The target was a spore coat protein from Xanthomonadales.

Target sequence: MFQKKVALAVALMSLSGFAMGAPGATASSSFQVKLTISKACSVSTSGLLDLGTVSADSTNDVTQNASNINVKCSKTTAYKIGLKPGSNSANGTGTMAGSSGNTDTVSYALYQDAANSSPWGNTAGTNTKDAVGNGTTQNYTVYGKVLGTSLNVTPDVYTDTVAVTVTY

Starting nanobody, numbered sequentially: QLQLVESGGGLVQAGGSLRLSCTASGSAHLMGWFRQGPGKEREFVASIDLTDGSTYYVDSVKGRFTISRDNAKNTLYLQMNSLKSEDTAVYYCAAGRDSGGGAFDHWGKGTRVTVSS

A model of the two together, with the target as the first chain:
Amino acid sequence: MFQKKVALAVALMSLSGFAMGAPGATASSSFQVKLTISKACSVSTSGLLDLGTVSADSTNDVTQNASNINVKCSKTTAYKIGLKPGSNSANGTGTMAGSSGNTDTVSYALYQDAANSSPWGNTAGTNTKDAVGNGTTQNYTVYGKVLGTSLNVTPDVYTDTVAVTVTY
Amino acid sequence: QLQLVESGGGLVQAGGSLRLSCTASGSAHLMGWFRQGPGKEREFVASIDLTDGSTYYVDSVKGRFTISRDNAKNTLYLQMNSLKSEDTAVYYCAAGRDSGGGAFDHWGKGTRVTVSS
Repeated sequence: MFQKKVALAVALMSLSGFAMGAPGATASSSFQVKLTISKACSVSTSGLLDLGTVSADSTNDVTQNASNINVKCSKTTAYKIGLKPGSNSANGTGTMAGSSGNTDTVSYALYQDAANSSPWGNTAGTNTKDAVGNGTTQNYTVYGKVLGTSLNVTPDVYTDTVAVTVTY
Repeated sequence: QLQLVESGGGLVQAGGSLRLSCTASGSAHLMGWFRQGPGKEREFVASIDLTDGSTYYVDSVKGRFTISRDNAKNTLYLQMNSLKSEDTAVYYCAAGRDSGGGAFDHWGKGTRVTVSS
């Protein structure tokens, strides 16, 4: 039994061969794979802000809201939402016009909050709504107000179109 | 209502560091920092989504600024390193609580940071 150990040792000592023949020199290089993803935002609106129907002799303020603004911005994209009435006002106020031949108008204001404390206009850093995108649709509520002192006008349907702008 | 009180502003030389703190009086799902430089619009700096811990930064501060939160103290931090003159601004703490999504609807009064060259 002891002779087998000597034979195995001799076989291991014959090494070589290997092993170490010419070392495979390795030359190596690299290249980059590159993709650039840019920021993207979209905005849409659904429905209207309907302030309802009131009597011309009412003196009560009219307030209503609508969750009608949808914004989708890419992840981590800071954005601002501005509202611009047909008058091009930047301060969150506008005027609604009646039908053809009616020269009366109804003034209104837009707000970011239910308490009507934060005007929603189109002056960045002042009265726009600041937000950050997450890659999904984010929904926002617009709050509108007409003062009860503005209601003594010709009975009619009064409207205005508000432009919604997302800046990123 | 939620109150946000900033602290830690001051004068610092370019290349220096400063840490801002914001103590909140209640909970929010989103908190962040904005800044307004002289004659500039208020701009986003960084935010943290408190539901999952995700952080967001404007490109100009990535790698230099770190937003973090200490839940036990209800305090938001902004660590600002490698400060540049263009970082000079009033820094505002902001929170999203009542609005959904990514909107900030509560604001602090701000703390001034001045970076001298």

All structures and binding outcomes here were computed, and none was measured.

## Trial 1

Ser47→Lys + Phe104→His was predicted to weaken binding greatly. Binder Phe104 had rested against target Ala131 and Val132, and Ser47 had grazed that valine. The variant could not be placed reliably, perhaps because lysine and histidine suited this nonpolar patch poorly. The starting design remained the parent.

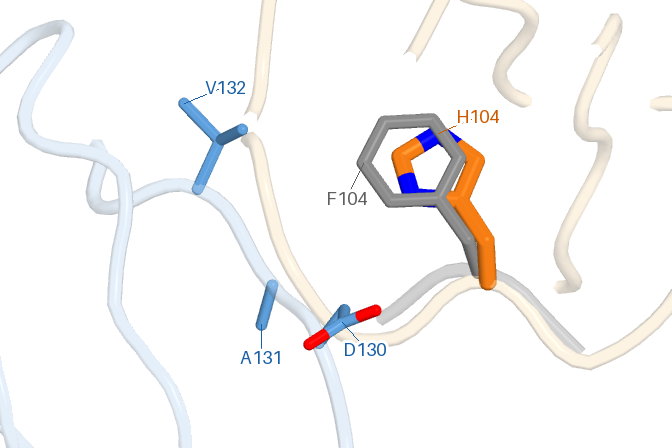
Phe104→His overlaid on the parent's pose near Asp130, Ala131 and Val132, with the old side chain gray, the new one orange and target residues blue. Throughout, dashed lines are the polar contacts of just the one model drawn; the text follows the consensus of the predictions, so the two can differ.

## Trial 2

Ser47→Val + Phe104→Leu outperformed the parent in silico and took its place. Val47 packed against target Val132, plausibly a better hydrophobic match than serine. Leu104 kept the backbone hydrogen bond to target Asp130 and the contact with Val132, but lost Ala131. Binder Asp52 and Ser54 also gained polar contacts with target Lys75. Neither replacement could be credited alone.

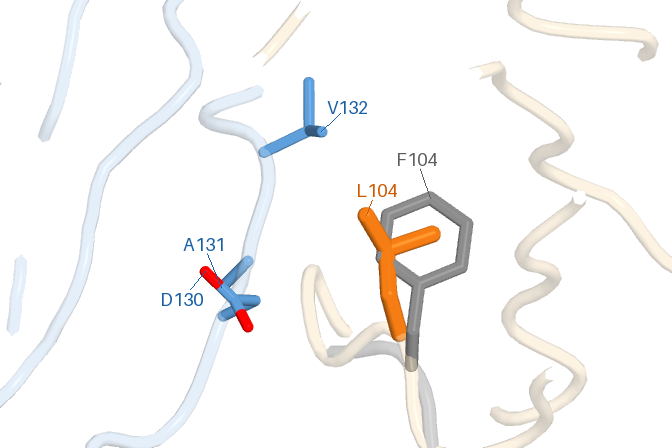
Phe104→Leu beside target Asp130, Ala131 and Val132.

## Trial 3

Tyr56→Leu + Gly101→Thr left predicted binding about the same, and the parent stayed. Leu56 lay against target Thr76, as tyrosine had. Thr101 reached target Tyr140, which also gained a hydrogen bond from the binder's Gly102 backbone. The contacts did not explain why these additions brought no net benefit.

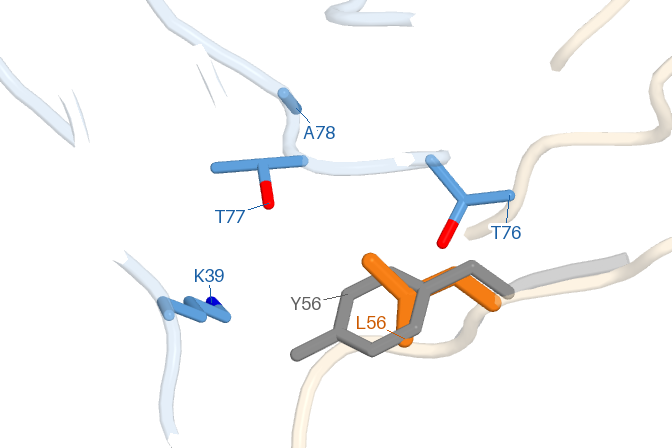
Tyr56→Leu beside target Thr76 and Ala78.

## Trial 4

With Leu30→Phe + Ala103→Trp, predicted binding was far weaker. Binder Leu30 had leaned on target Val132, while Ala103 had skimmed the target's Lys129–Ala131 strand and Tyr140. No dependable complex emerged, suggesting that one or both aromatic rings lacked room.

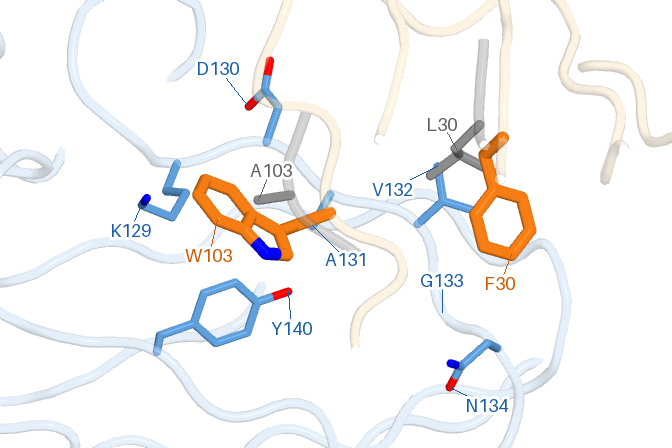
Leu30→Phe + Ala103→Trp near target Lys129, Val132 and Tyr140.

## Trial 5

Gly101→Thr + Leu104→Phe was predicted to be helpful, and the variant became the parent. Thr101 again met target Tyr140, and the binder's Gly102 backbone hydrogen-bonded to that tyrosine. Phe104 covered target Ala131 as well as Val132, and binder Ala103 settled against target Lys129. Binder Leu30, Asp52 and Ser54 lost their contacts. Since Thr101 had brought no net gain in trial 3, the broader ring probably contributed, though it was not tested alone.

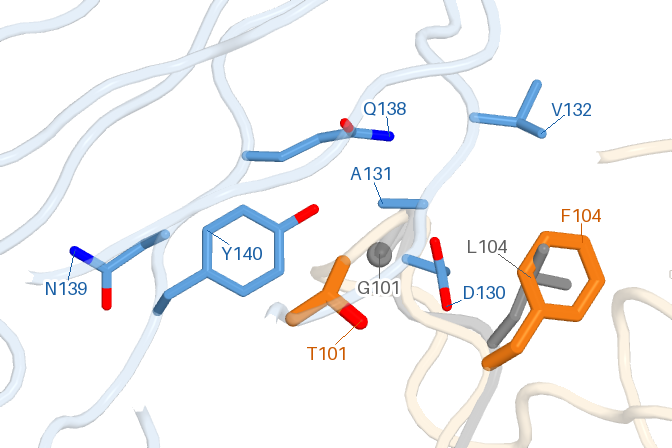
Gly101→Thr + Leu104→Phe near target Ala131, Val132 and Tyr140.

## Trial 6

Gly102→Arg + Asp105→Arg underperformed badly in silico. Binder Gly102 had hydrogen-bonded to the target's Val132 backbone and Tyr140, and Asp105 had formed a salt bridge with target Lys129. The variant's placement was uncertain. Crowding at 102 and repulsion from the lysine were both plausible causes.

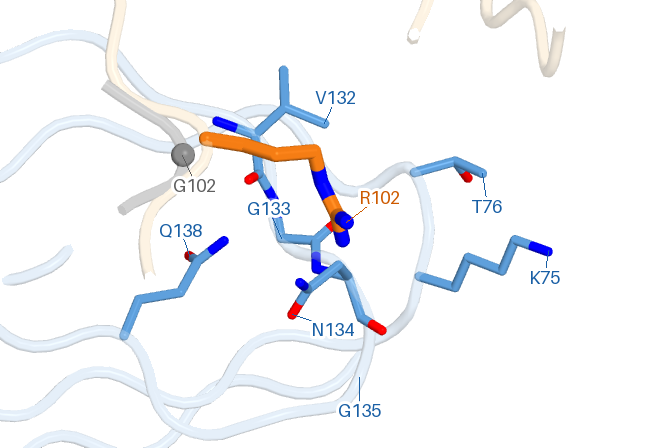
Gly102→Arg overlaid on the parent's pose near target Val132, Asn134 and Gln138.

## Trial 7

Ala103→Ile + Phe104→Lys was predicted to be very harmful, and gave no trustworthy binding geometry. Isoleucine may have been too bulky where alanine had met target Lys129, while Lys104 would have brought a charge to the target's nonpolar Ala131 and Val132.

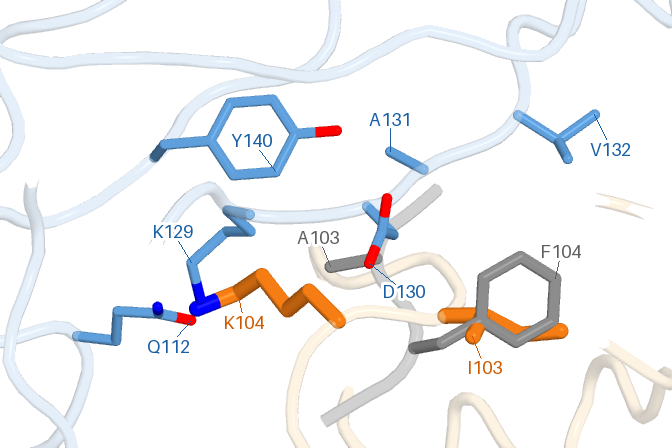
Ala103→Ile + Phe104→Lys overlaid on the parent's pose near target Lys129, Ala131 and Val132.

## Trial 8

Gly102→Glu + Ala103→Leu made predicted binding much weaker. The two small binder residues had lain along the target strand, at Val132 and Lys129 respectively. The variant had no reliable fit, possibly because larger side chains prevented such a close approach.

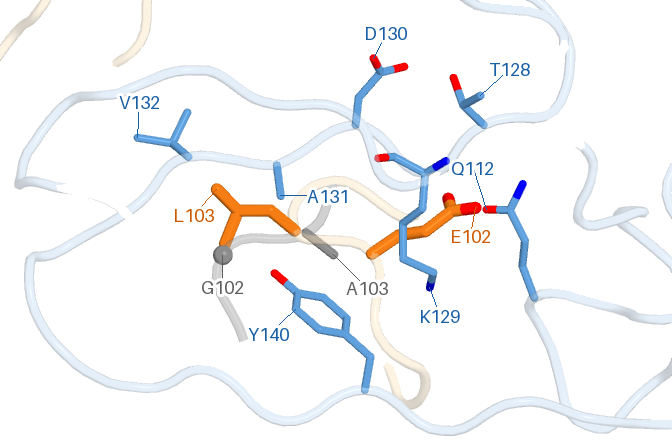
Gly102→Glu + Ala103→Leu overlaid on the parent's pose near target Lys129, Val132 and Tyr140.

## Trial 9

Tyr56→Gln + Gly102→Trp underperformed by a wide margin in silico. Binder residue 56 shifted from target Thr76 to Lys75. Trp102 kept the backbone bond to target Val132 and pressed against it and Asn134. However, binder Phe34, Glu41 and Arg42 lost contact with target Asp130, Ala124 and Gly125 respectively, so fitting the indole may have tilted the nanobody.

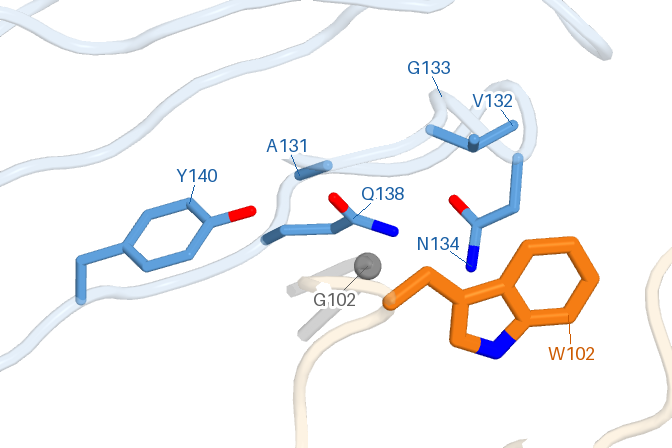
Gly102→Trp beside target Val132 and Asn134.

## Trial 10

Thr101→Ile + Phe104→Tyr was predicted to weaken binding sharply. The pair removed a hydroxyl beside target Tyr140 and added one to the ring that had covered target Ala131 and Val132. The modelled complex was too uncertain to show which mattered.

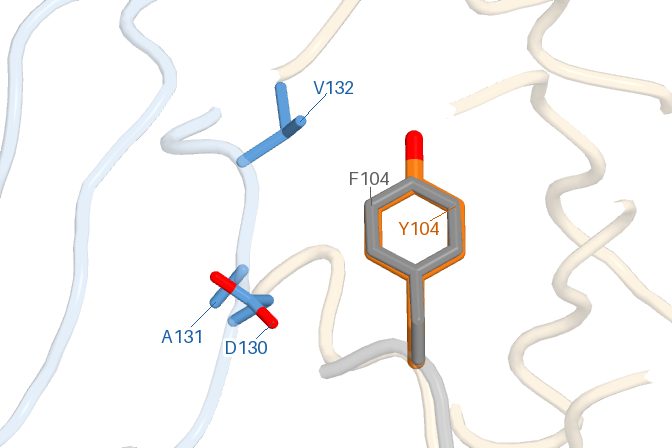
Phe104→Tyr overlaid on the parent's pose near target Asp130, Ala131 and Val132.

## Trial 11

For Ala103→Val + Phe104→Tyr, predicted binding was far weaker, with no convincing placement. Valine added branching where alanine had touched target Lys129. Tyr104, shared with the previous trial, was also a suspect.

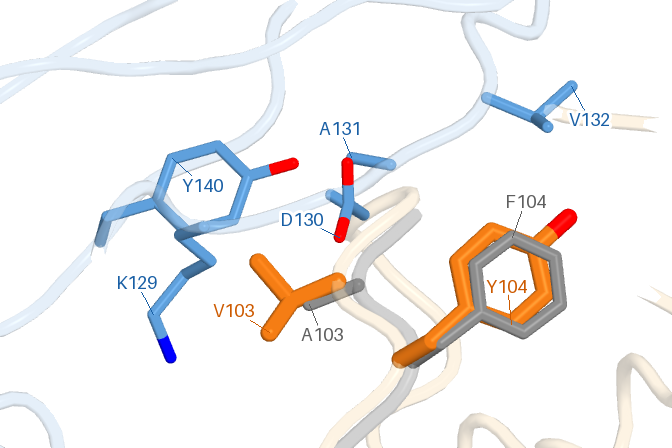
Ala103→Val + Phe104→Tyr overlaid on the parent's pose near target Lys129, Ala131 and Val132.

## Trial 12

Tyr56→His + Thr101→Gln underperformed the parent in silico. His56 still touched target Thr76, and Gln101 stayed against target Tyr140 while adding a hydrogen bond to the Asn139 backbone. These contacts did not account for the decline, although a flexible polar side chain can cost more to fix in place than its hydrogen bond returns.

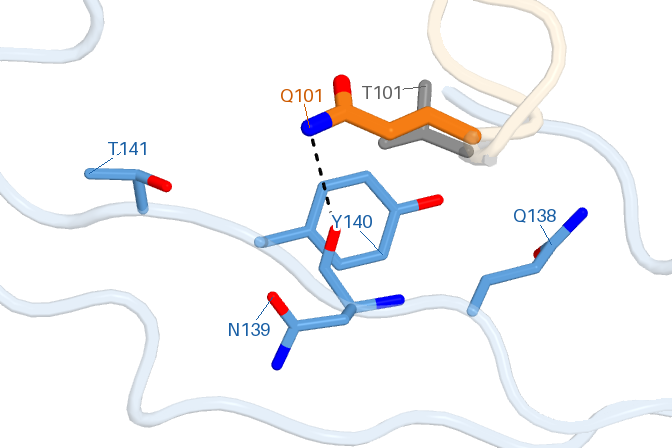
Thr101→Gln beside target Asn139 and Tyr140.

## Trial 13

Thr51→Ser + Phe104→Tyr was predicted to be very harmful. Binder residue 51 had no lasting target contact in either form. Tyr104 kept the backbone bond to target Asp130 and the contact with Ala131 but lost Val132, and binder Arg42 left target Gly125. Tyrosine was the likelier cause, perhaps because its hydroxyl was hard to accommodate in a nonpolar site.

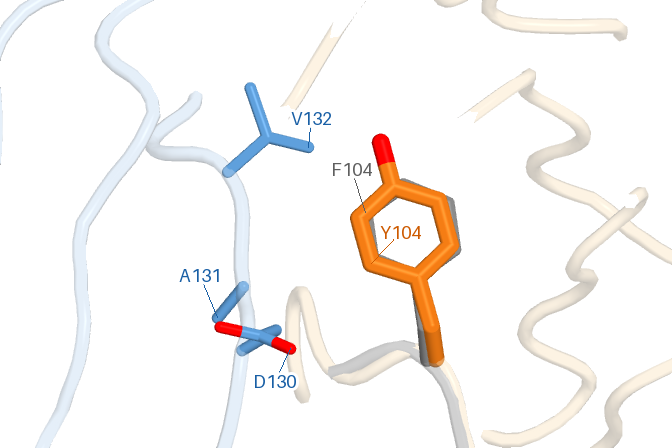
Phe104→Tyr beside target Asp130, Ala131 and Val132.

## Trial 14

Tyr56→His + Thr101→Phe greatly weakened predicted binding. The original residues had rested on target Thr76 and Tyr140, and the variant found no clear position. His56 had done less badly alongside Gln101, which hinted that a rigid ring at 101 fitted poorly.

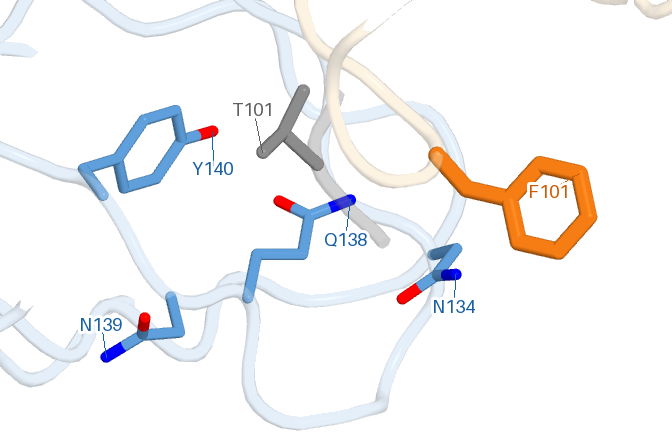
Thr101→Phe overlaid on the parent's pose near target Gln138 and Tyr140.

## Trial 15

Tyr56→Ser + Gly100→Asn was predicted to strengthen binding, and both replacements were carried forward. Ser56 stayed against target Thr76 and added a hydrogen bond to its backbone. Binder Asp52 regained its salt bridge with target Lys75, though Arg42 lost target Gly125. Asn100, like glycine, only brushed target Gln138 and Asn139, so the short serine seemed the likelier contributor.

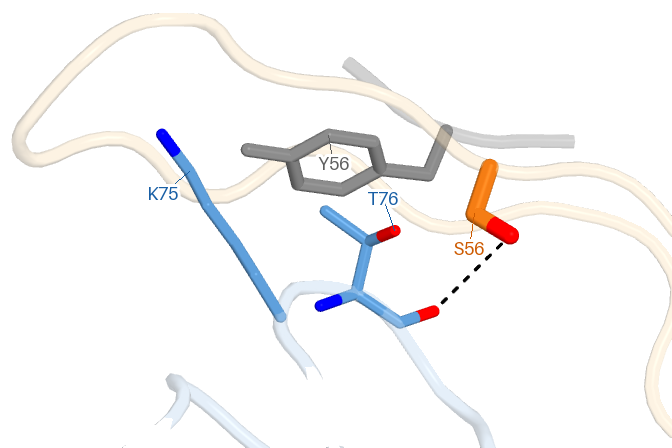
Tyr56→Ser beside target Lys75 and Thr76.

## Trial 16

Ser54→Gln + Ser56→Leu heavily underperformed the new parent in silico. Both side chains lay against target Thr76, and binder Arg42 regained target Gly125. But leucine could not make serine's hydrogen bond, and binder Asp52 lost its salt bridge to target Lys75. The added packing apparently did not make up for these polar contacts.

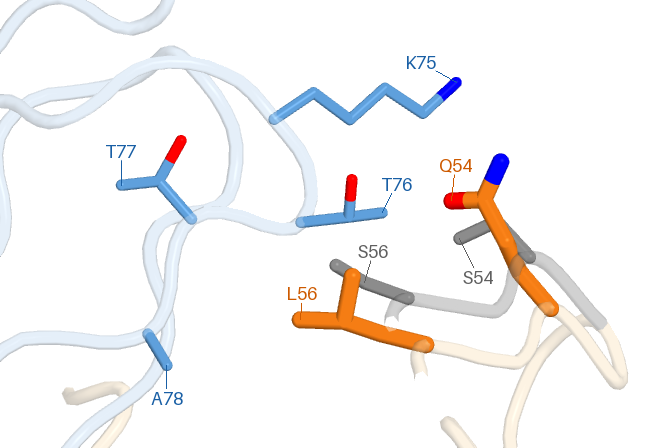
Ser54→Gln + Ser56→Leu beside target Lys75 and Thr76.

## Trial 17

With Leu30→Trp + Gly102→Ile, predicted binding was much weaker. Binder Leu30 had only grazed target Val132, whereas Gly102 had bonded to its backbone. No reliable arrangement was found, and added bulk at either position could have disrupted that pairing.

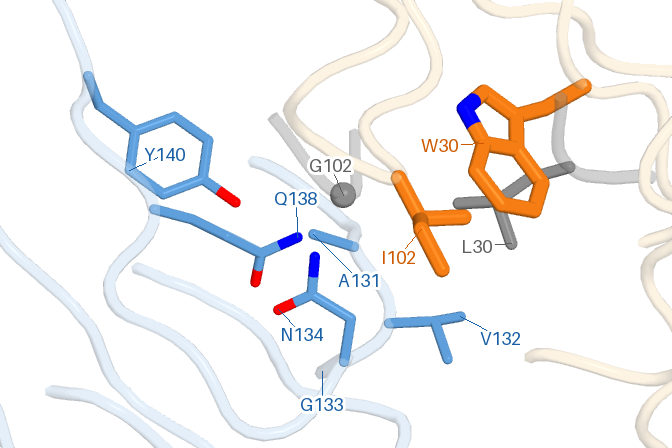
Leu30→Trp + Gly102→Ile near target Val132, Asn134 and Tyr140.

## Trial 18

Thr55→Asp + Gly102→His was predicted to weaken binding severely. Asp55 lost threonine's faint contact with target Thr76. His102 kept the backbone bond to target Val132 and reached Asn134 and Gln138, but gave up the bond to Tyr140. Binder Asp52 and Ser56 also lost their polar links to target Lys75 and Thr76, suggesting that the interface had shifted.

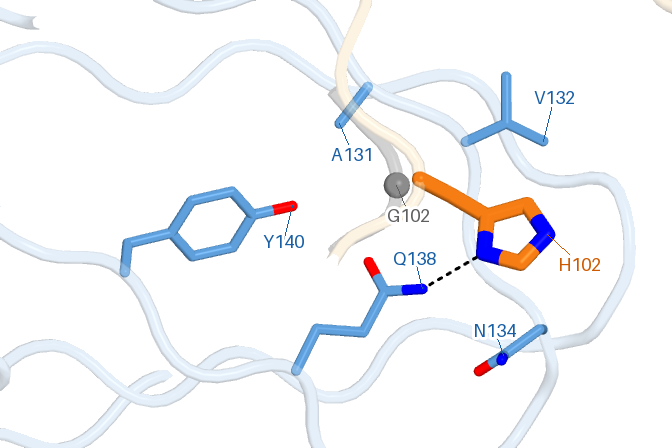
Gly102→His beside target Val132, Asn134 and Gln138.

## What the predictions favored

The best design came from trial 15 and far outperformed the start in silico, with a confidently predicted interface. It carried Ser47→Val + Tyr56→Ser + Gly100→Asn + Gly101→Thr.

Final sequence: QLQLVESGGGLVQAGGSLRLSCTASGSAHLMGWFRQGPGKEREFVAVIDLTDGSTSYVDSVKGRFTISRDNAKNTLYLQMNSLKSEDTAVYYCAAGRDSNTGAFDHWGKGTRVTVSS

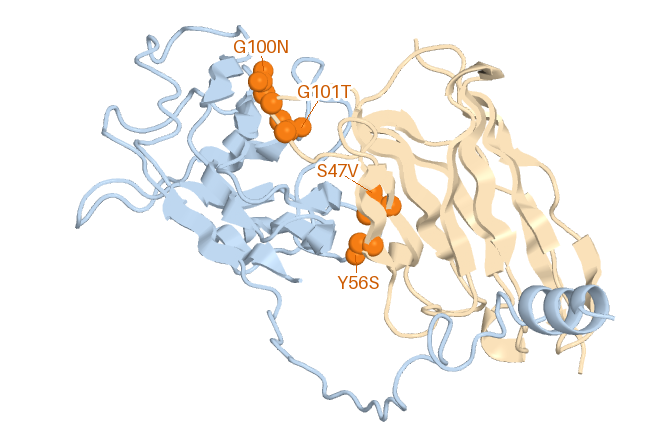
The final complex, with the target pale blue, the binder pale orange and side chains that differ from the start as orange spheres.

The predictions favored a binder loop lying close along the target's Lys129–Val132 strand, held by backbone hydrogen bonds from positions 102 and 104. That loop did best with glycine at 102, alanine at 103, phenylalanine at 104 over target Ala131 and Val132, and a compact threonine at 101 against target Tyr140.

Around it, the preferred binder had a small hydrophobic Val47 against target Val132, a short polar Ser56 at target Thr76, and Asp52 paired with target Lys75. Binder Phe34, Arg42 and Trp107 surrounded target Asp130, the arginine forming a salt bridge, while Glu41 and Phe44 met target Ala124 and Ala78. Those five positions and Asp52 were never varied.

The predictions disfavored larger side chains at 102 or 103, polar or charged groups at 104, even tyrosine's hydroxyl, and trading the polar contacts at target Lys75 and Thr76 for packing. Because replacements always came in pairs, each single-position preference remained an inference.